Q: A leucine flanked by alanines and charged side chains marks this site on bacterial cyclic pyranopterin monophosphate synthase. The target sequence is: MSNLTHTDAAGRARMVDVSEKPDTRREAEAHACVRVRPETAALIRANALKKGDVLGTARIAGILAAKRTAELIPLCHPIPLTDVDVELEVRDDRVEIRATAATVGKTGVEMEALTAASVAALTVYDMAKAVDREMEIGEIHLVRKVGGRSGKWSKLAS

The starting minibinder, 65 residues long, is: GPEEEAQIRRMAERLVAIAQEEGVDLTDPAALEAFMDRILGIIDDPEYARQLRNAMRQVVREMNQ

Predicted structure:
């Protein structure tokens, strides 16, 4: 039976046969940010943009995108998600986006979380672009992942 | 219609709350107008901006009674 994880003499991870790994709960959290003008942020907080409820729409868009990650990222395989959530928080000059995805399986869901955060950000941009043409989407990154017998990882050091 | 008017009113209430959080003196009409000029000035639909302004003035008028 193959060893599930180890490194070779050069410190490089070796390919491990994962077909015999038990299914485990896998979680991932990703972040994205849409930088906006303060006036744009106020309109988003008030749900006063004419295209409608920016935060609600972006949340749904991100959730749907997570489920379609394999359609968007060519080397990702479909993963049956047990949970997807997208939270958006409007600051004075930005919309911060936190996306989480979970499954029970043999592979992680970091791409699903990243896709959810990214598409939620794109949806904020699309709905506010009539009043703000200089918005910037950025800070797309993995915050943490949990699962598997290999442990957990978190970007937050402090 | 009545549903659209209710939505505009709720939007105005949220915008007035934001003005309060920013420290705008809602008993000073000039302060409210300056806030509205800044926030609503980026809206490129004049009729929609007018609806929001009118609703915000009404919300503040009611608060000051």
């Amino acid at each position: 039976m193959s060893n599930l994880t180890h490194t070779d003499a050069a410190g490089r991870a070796r390919m491990v046969d994962v077909s015999e790994k038990p299914d485990t709960r896998r979680e991932a959290e990703a972040h994205a940010c849409v930088r906006v003008r303060p006036e744009t942020a106020a309109l988003i907080r008030a749900n006063a943009l004419k295209k409608g409820d920016v935060l609600g729409t972006a949340r749904i868009a991100g959730i749907l995108a997570a489920k379609r990650t394999a359609e968007l990222i060519p080397l990702c395989h479909p993963i049956p998600l047990t949970d997807v959530d997208v939270e958006l928080e409007v600051r004075d000059d930005r919309v911060e986006i936190r996306a989480t995805a979970a499954t029970v399986g043999k592979t992680g869901v970091e791409m699903e979380a990243l896709t959810a955060a990214s598409v939620a950000a794109l949806t904020v941009y699309d709905m506010a672009k009539a009043v703000d043409r200089e918005m910037e989407i950025g800070e797309i990154h993995l915050v943490r992942k949990v699962g598997g017998r290999s442990g957990k990882w978190s970007k937050l050091a402090s | 219609g009545p549903e659209e008017e209710a939505q505009i009113r709720r939007m105005a209430e949220r915008l007035v709350a934001i003005a309060q959080e920013e420290g705008v003196d809602l008993t000073d009409p000039a302060a409210l107008e300056a806030f509205m000029d800044r926030i609503l000035g980026i809206i490129d639909d004049p009729e929609y901006a007018r609806q929001l302004r009118n609703a915000m003035r009404q919300v503040v008028r009611e608060m000051n009674q």

How do they meet?

A: That leucine, target L43, touches I39 and I42 of the binder's second helix and I43 of the following loop. The first helix lies against target A42 and R45 through A48, while the loop and third helix reach target K50. All structures and binding effects described here are computed predictions, not measurements.

Q: What do the binder edits I18→D and I42→Q do together?

A: This mutant is predicted to bind far worse. I18, in the first helix, rests on target A42 and R45, and I42 on target E39, T40, L43 and V131. The mutant has no reliable pose. Polar groups probably suit these spots poorly, though neither edit is isolated.

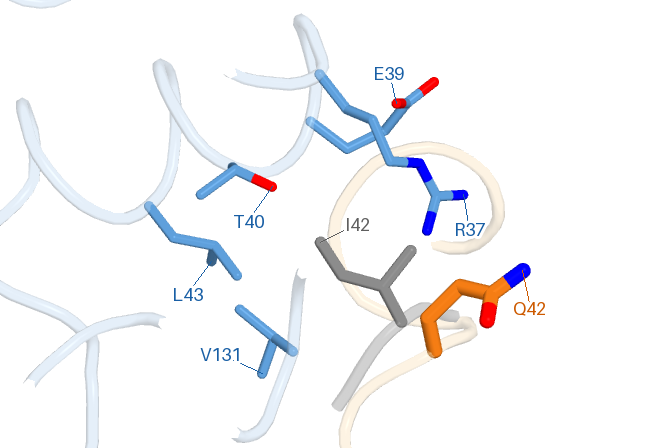
Binder I42→Q overlaid on the earlier pose near target R37, E39, T40, L43 and V131, with the old side chain gray, the new one orange and target residues blue. Each close-up shows one of several predicted models, with close polar atoms joined by dashes; the discussion ignores those that don't recur across predictions.

Q: And E21→R with I39→N?

A: The pair is predicted to bind much worse. First-helix E21 forms a salt bridge with target R45, and binder I39 touches target E39, A42 and L43. No dependable complex emerges afterward, perhaps through charge repulsion, lost hydrophobic packing or both.

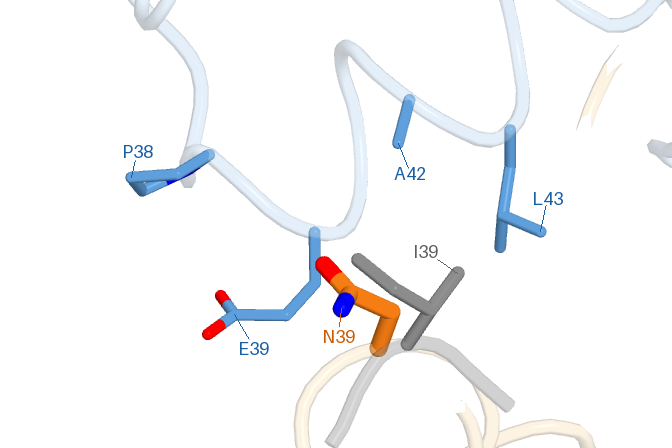
Binder I39→N on the earlier pose, with target P38, E39, A42 and L43.

Q: What about E21→Y alone?

A: It is predicted to bind far worse. Tyrosine lacks the charge to pair with target R45, which may contribute, but its new contacts are uncertain.

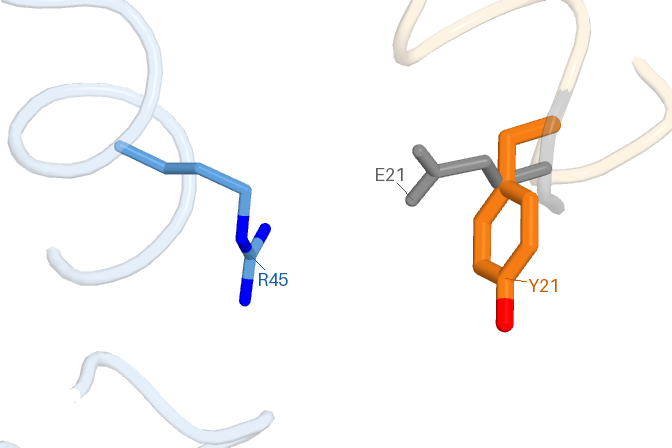
Binder E21→Y beside target R45.

Q: How does Y48→V fare in the third helix?

A: Much worse binding is predicted. The tyrosine hydrogen-bonds to the backbone of target A48 and leans on that residue and K50. The mutant cannot be placed reliably, plausibly because valine's short side chain cannot supply that bond.

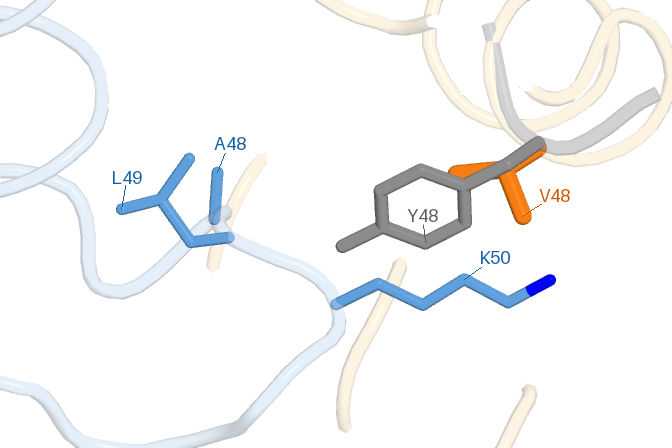
Binder Y48→V on the earlier pose, with target A48, L49 and K50.

Q: What about L15→F with Y48→L?

A: This mutant is also predicted to bind far worse, with no clear pose. Leucine cannot replace the tyrosine's hydrogen bond, and phenylalanine may crowd target A46, which first-helix L15 touches. Either could be responsible.

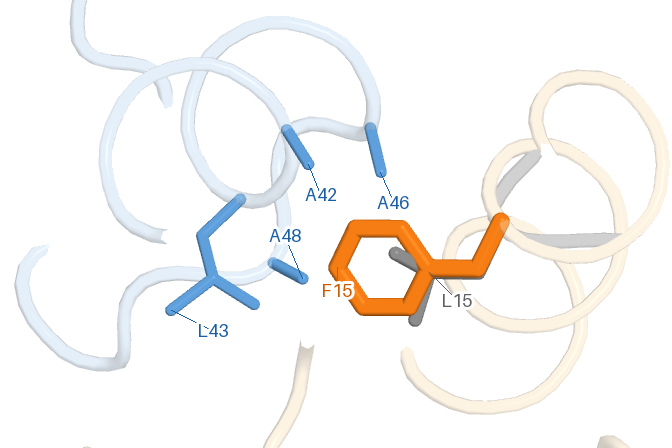
Binder L15→F on the earlier pose, with target A42, L43, A46 and A48.

Q: What does D44→L do in the loop?

A: It is predicted to bind far worse. Binder D44 only grazes target A130, and the mutant's placement is uncertain, so the contacts do not explain the loss.

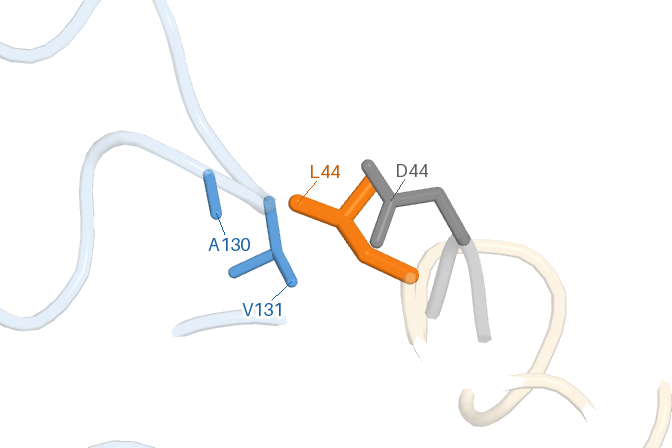
Binder D44→L on the earlier pose, with target A130 and V131.

Q: And next door, D45→S?

A: The prediction is much worse binding. Binder D45 forms a salt bridge with target K50, which neutral serine cannot do. That may be why no convincing pose remains. The start is still the best design so far.

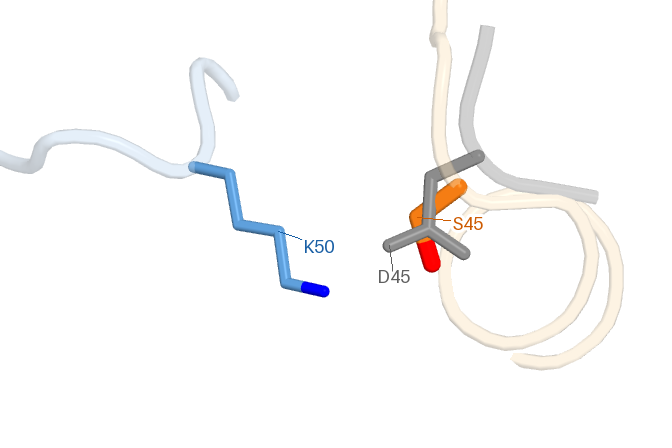
Binder D45→S on the earlier pose, with target K50.

Q: What happens with P2→D and Y48→H?

A: This mutant is predicted to bind far better. Histidine keeps the hydrogen bond to the target A48 backbone and the contact with K50, but no longer packs against A48. Binder D44 now settles against target A130. Position 2, in the first helix, has no lasting target contact either way. The smaller ring may fit better, while aspartate may stabilize the helix's start, so credit cannot be assigned. Both edits carry forward.

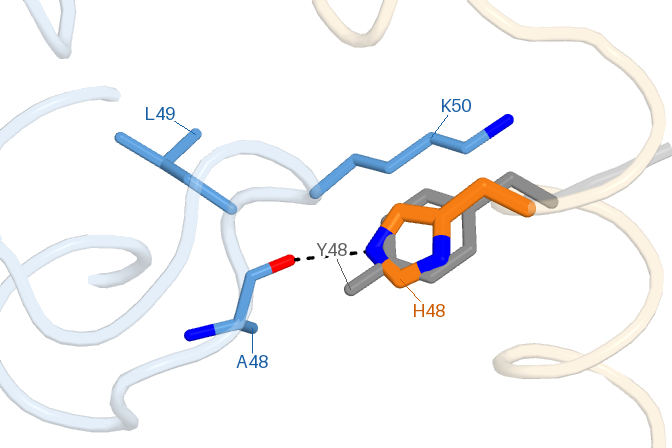
Binder Y48→H with target A48, L49 and K50.

Q: From there, what about M11→V with L15→I?

A: Together they are predicted to bind far worse than the best design so far. In the first helix, M11 touches target A48, and valine adds N47. Binder L15 touches target A46 and A48, but isoleucine keeps only A46. Binder D44 also loses target A130. Two beta-branched side chains may sit awkwardly in this helix.

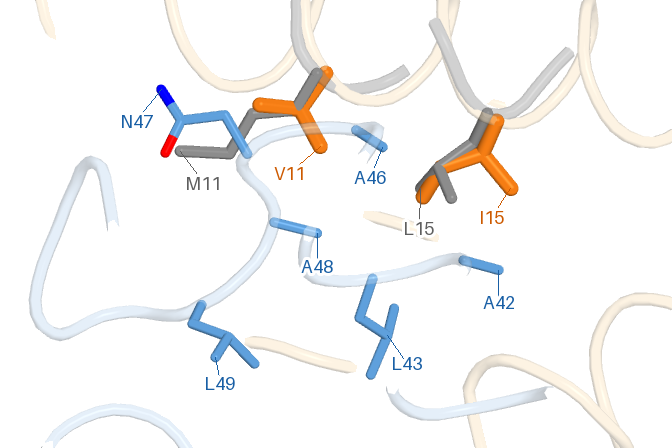
Binder M11→V and L15→I with target A42, L43, A46, N47, A48 and L49.

Q: How about I39→L?

A: It is predicted to bind worse. Both isomers touch target E39, A42 and L43, so the contacts offer no explanation. Isoleucine's shape may simply fit more closely.

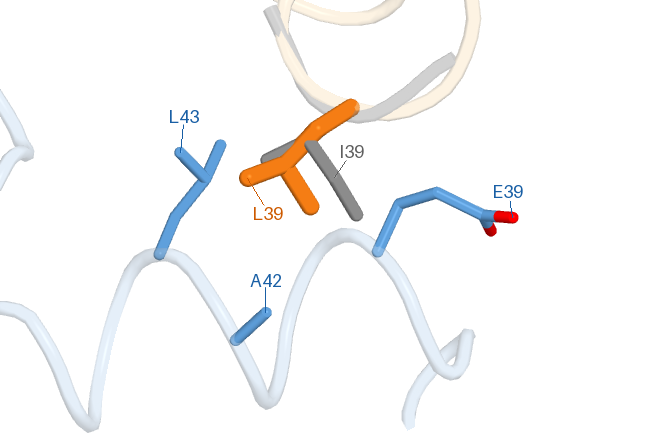
Binder I39→L with target E39, A42 and L43.

Q: And E21→Q?

A: Worse binding is predicted. In the best design so far, E21 has no persistent target contact, and glutamine gains none. A longer-range attraction to target R45 could be lost, but that is an inference.

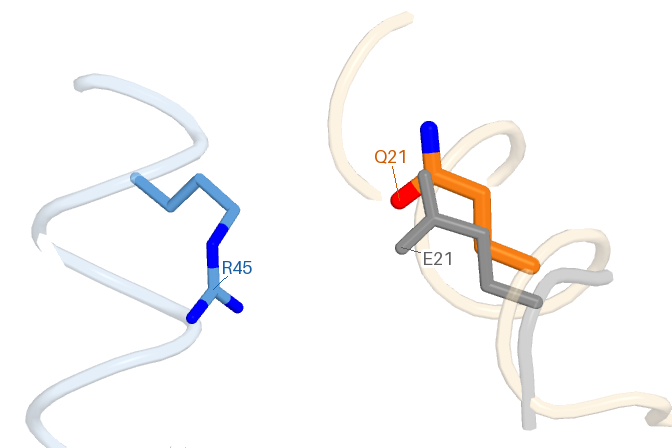
Binder E21→Q beside target R45.

Q: What do M11→R and I39→K do?

A: The mutant is predicted to bind much worse. Positive charges replace hydrophobic side chains against target A48 and the E39, A42 and L43 patch, and no trustworthy pose results. Burying either charge could be costly.

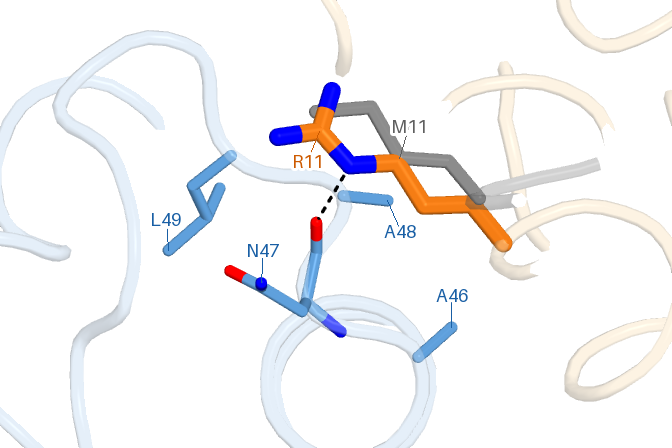
Binder M11→R with target A46, N47, A48 and L49.

Q: What about I42→V?

A: It is predicted to bind far worse. Valine keeps target E39 and V131 but loses T40 and L43. Binder R38 also loses target E39, and binder D44 loses target A130. Isoleucine's extra carbon seems to help seat this whole stretch.

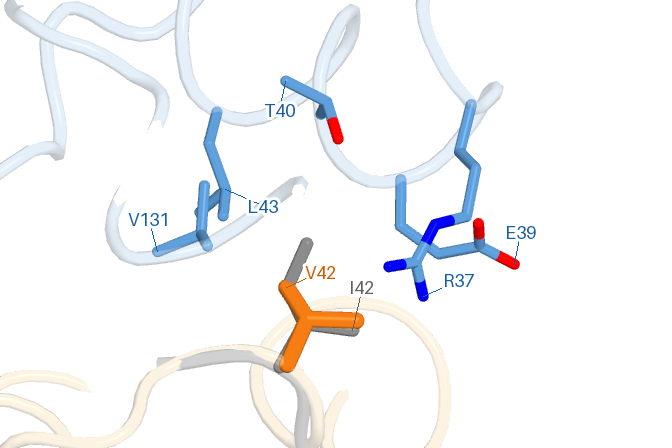
Binder I42→V with target R37, E39, T40, L43 and V131.

Q: And the same swap in the first helix, I18→V?

A: This one is predicted to bind worse. Isoleucine here lies against target A42, R45 and A46, whereas valine only brushes A42 and R45, apparently lacking the reach.

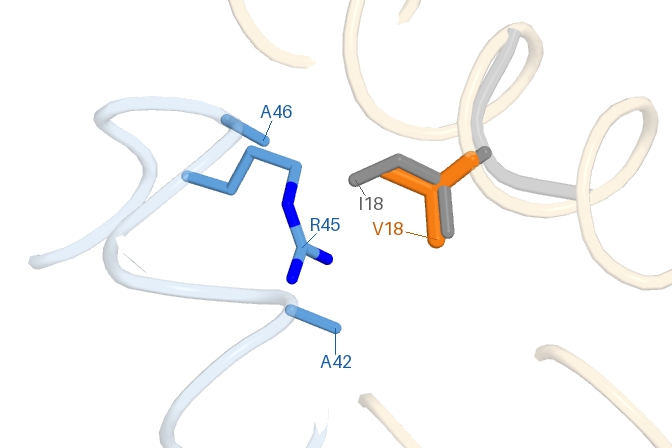
Binder I18→V with target A42, R45 and A46.

Q: How does E21→W fare with L52→W?

A: Far worse binding is expected. E21 has no stable partner, and third-helix L52 only skims target A48, so the old contacts explain little. The new pose is unresolved, and added bulk or lost charge might be the cause.

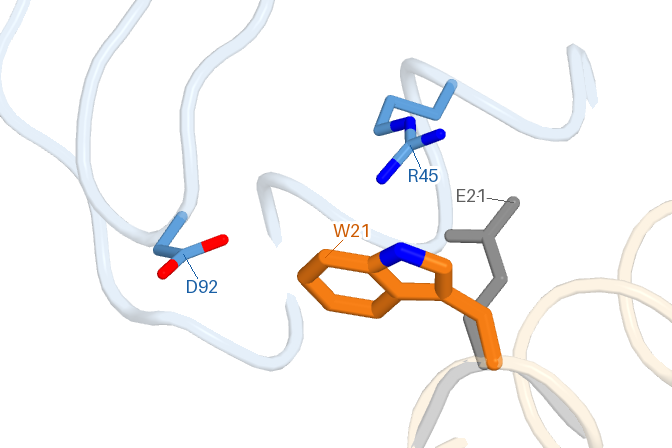
Binder E21→W on the earlier pose, with target R45 and D92.

Q: What does M11→A do?

A: It is predicted to bind far better, and joins D2 and H48 in the best design so far. Alanine touches target A48 just as methionine does, so the contacts do not account for the gain. A small, helix-favoring residue may make that contact without having to immobilize a long, flexible side chain.

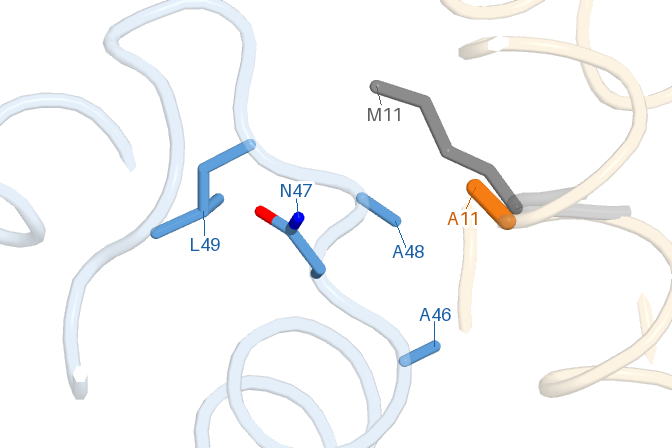
Binder M11→A with target A46, N47, A48 and L49.

Q: And R14→E with I18→V?

A: The pair is predicted to bind much worse. First-helix R14 rests on target A46 and hydrogen-bonds to its backbone, while I18 touches target A42 and R45. The mutant has no reliable placement. Glutamate cannot donate that bond, but I18→V alone is unfavorable in an earlier mutant, so both may contribute.

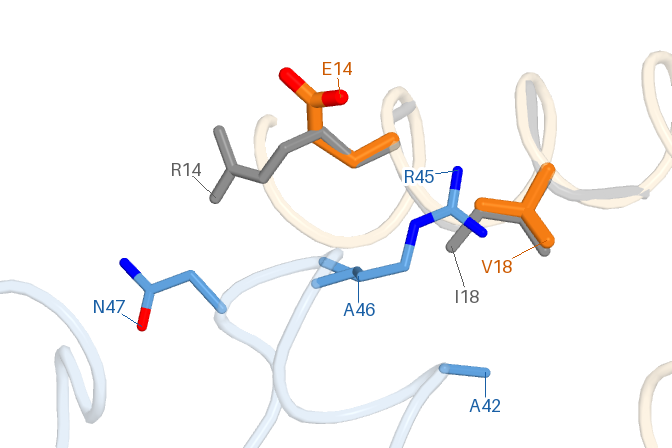
Binder R14→E and I18→V on the earlier pose, with target A42, R45, A46 and N47.

Q: Which design is best overall?

A: The one carrying P2→D, M11→A and Y48→H, which is predicted to bind far better than the start, with a confidently modelled interface. Its sequence is: GDEEEAQIRRAAERLVAIAQEEGVDLTDPAALEAFMDRILGIIDDPEHARQLRNAMRQVVREMNQ

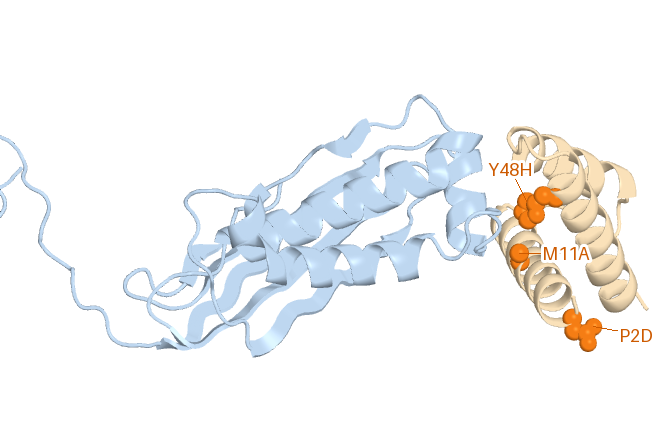
The final complex, with the target pale blue, the binder pale orange and the side chains changed by P2→D, M11→A and Y48→H as orange spheres.

Q: So what does this target want from a binder?

A: The predictions favor a closely fitted hydrophobic center: binder I39, I42 and I43 around target L43, I18 against target A42 and R45, and L15 on target A46. At binder position 11, facing target A48, they favor a small alanine.

Around that center they favor polar anchors: binder R14 bonding to the target A46 backbone, D45 pairing with target K50, and a hydrogen-bonding ring at position 48 for the target A48 backbone. Histidine does best there, though it appears only alongside D2.

They disfavor shortening binder I18 or I42, swapping I39 for leucine, and replacing the acids at 21, 44 and 45, even where direct contact is scant. Polar groups in the center and added bulky aromatics also look unfavorable, although that evidence comes mostly from paired edits.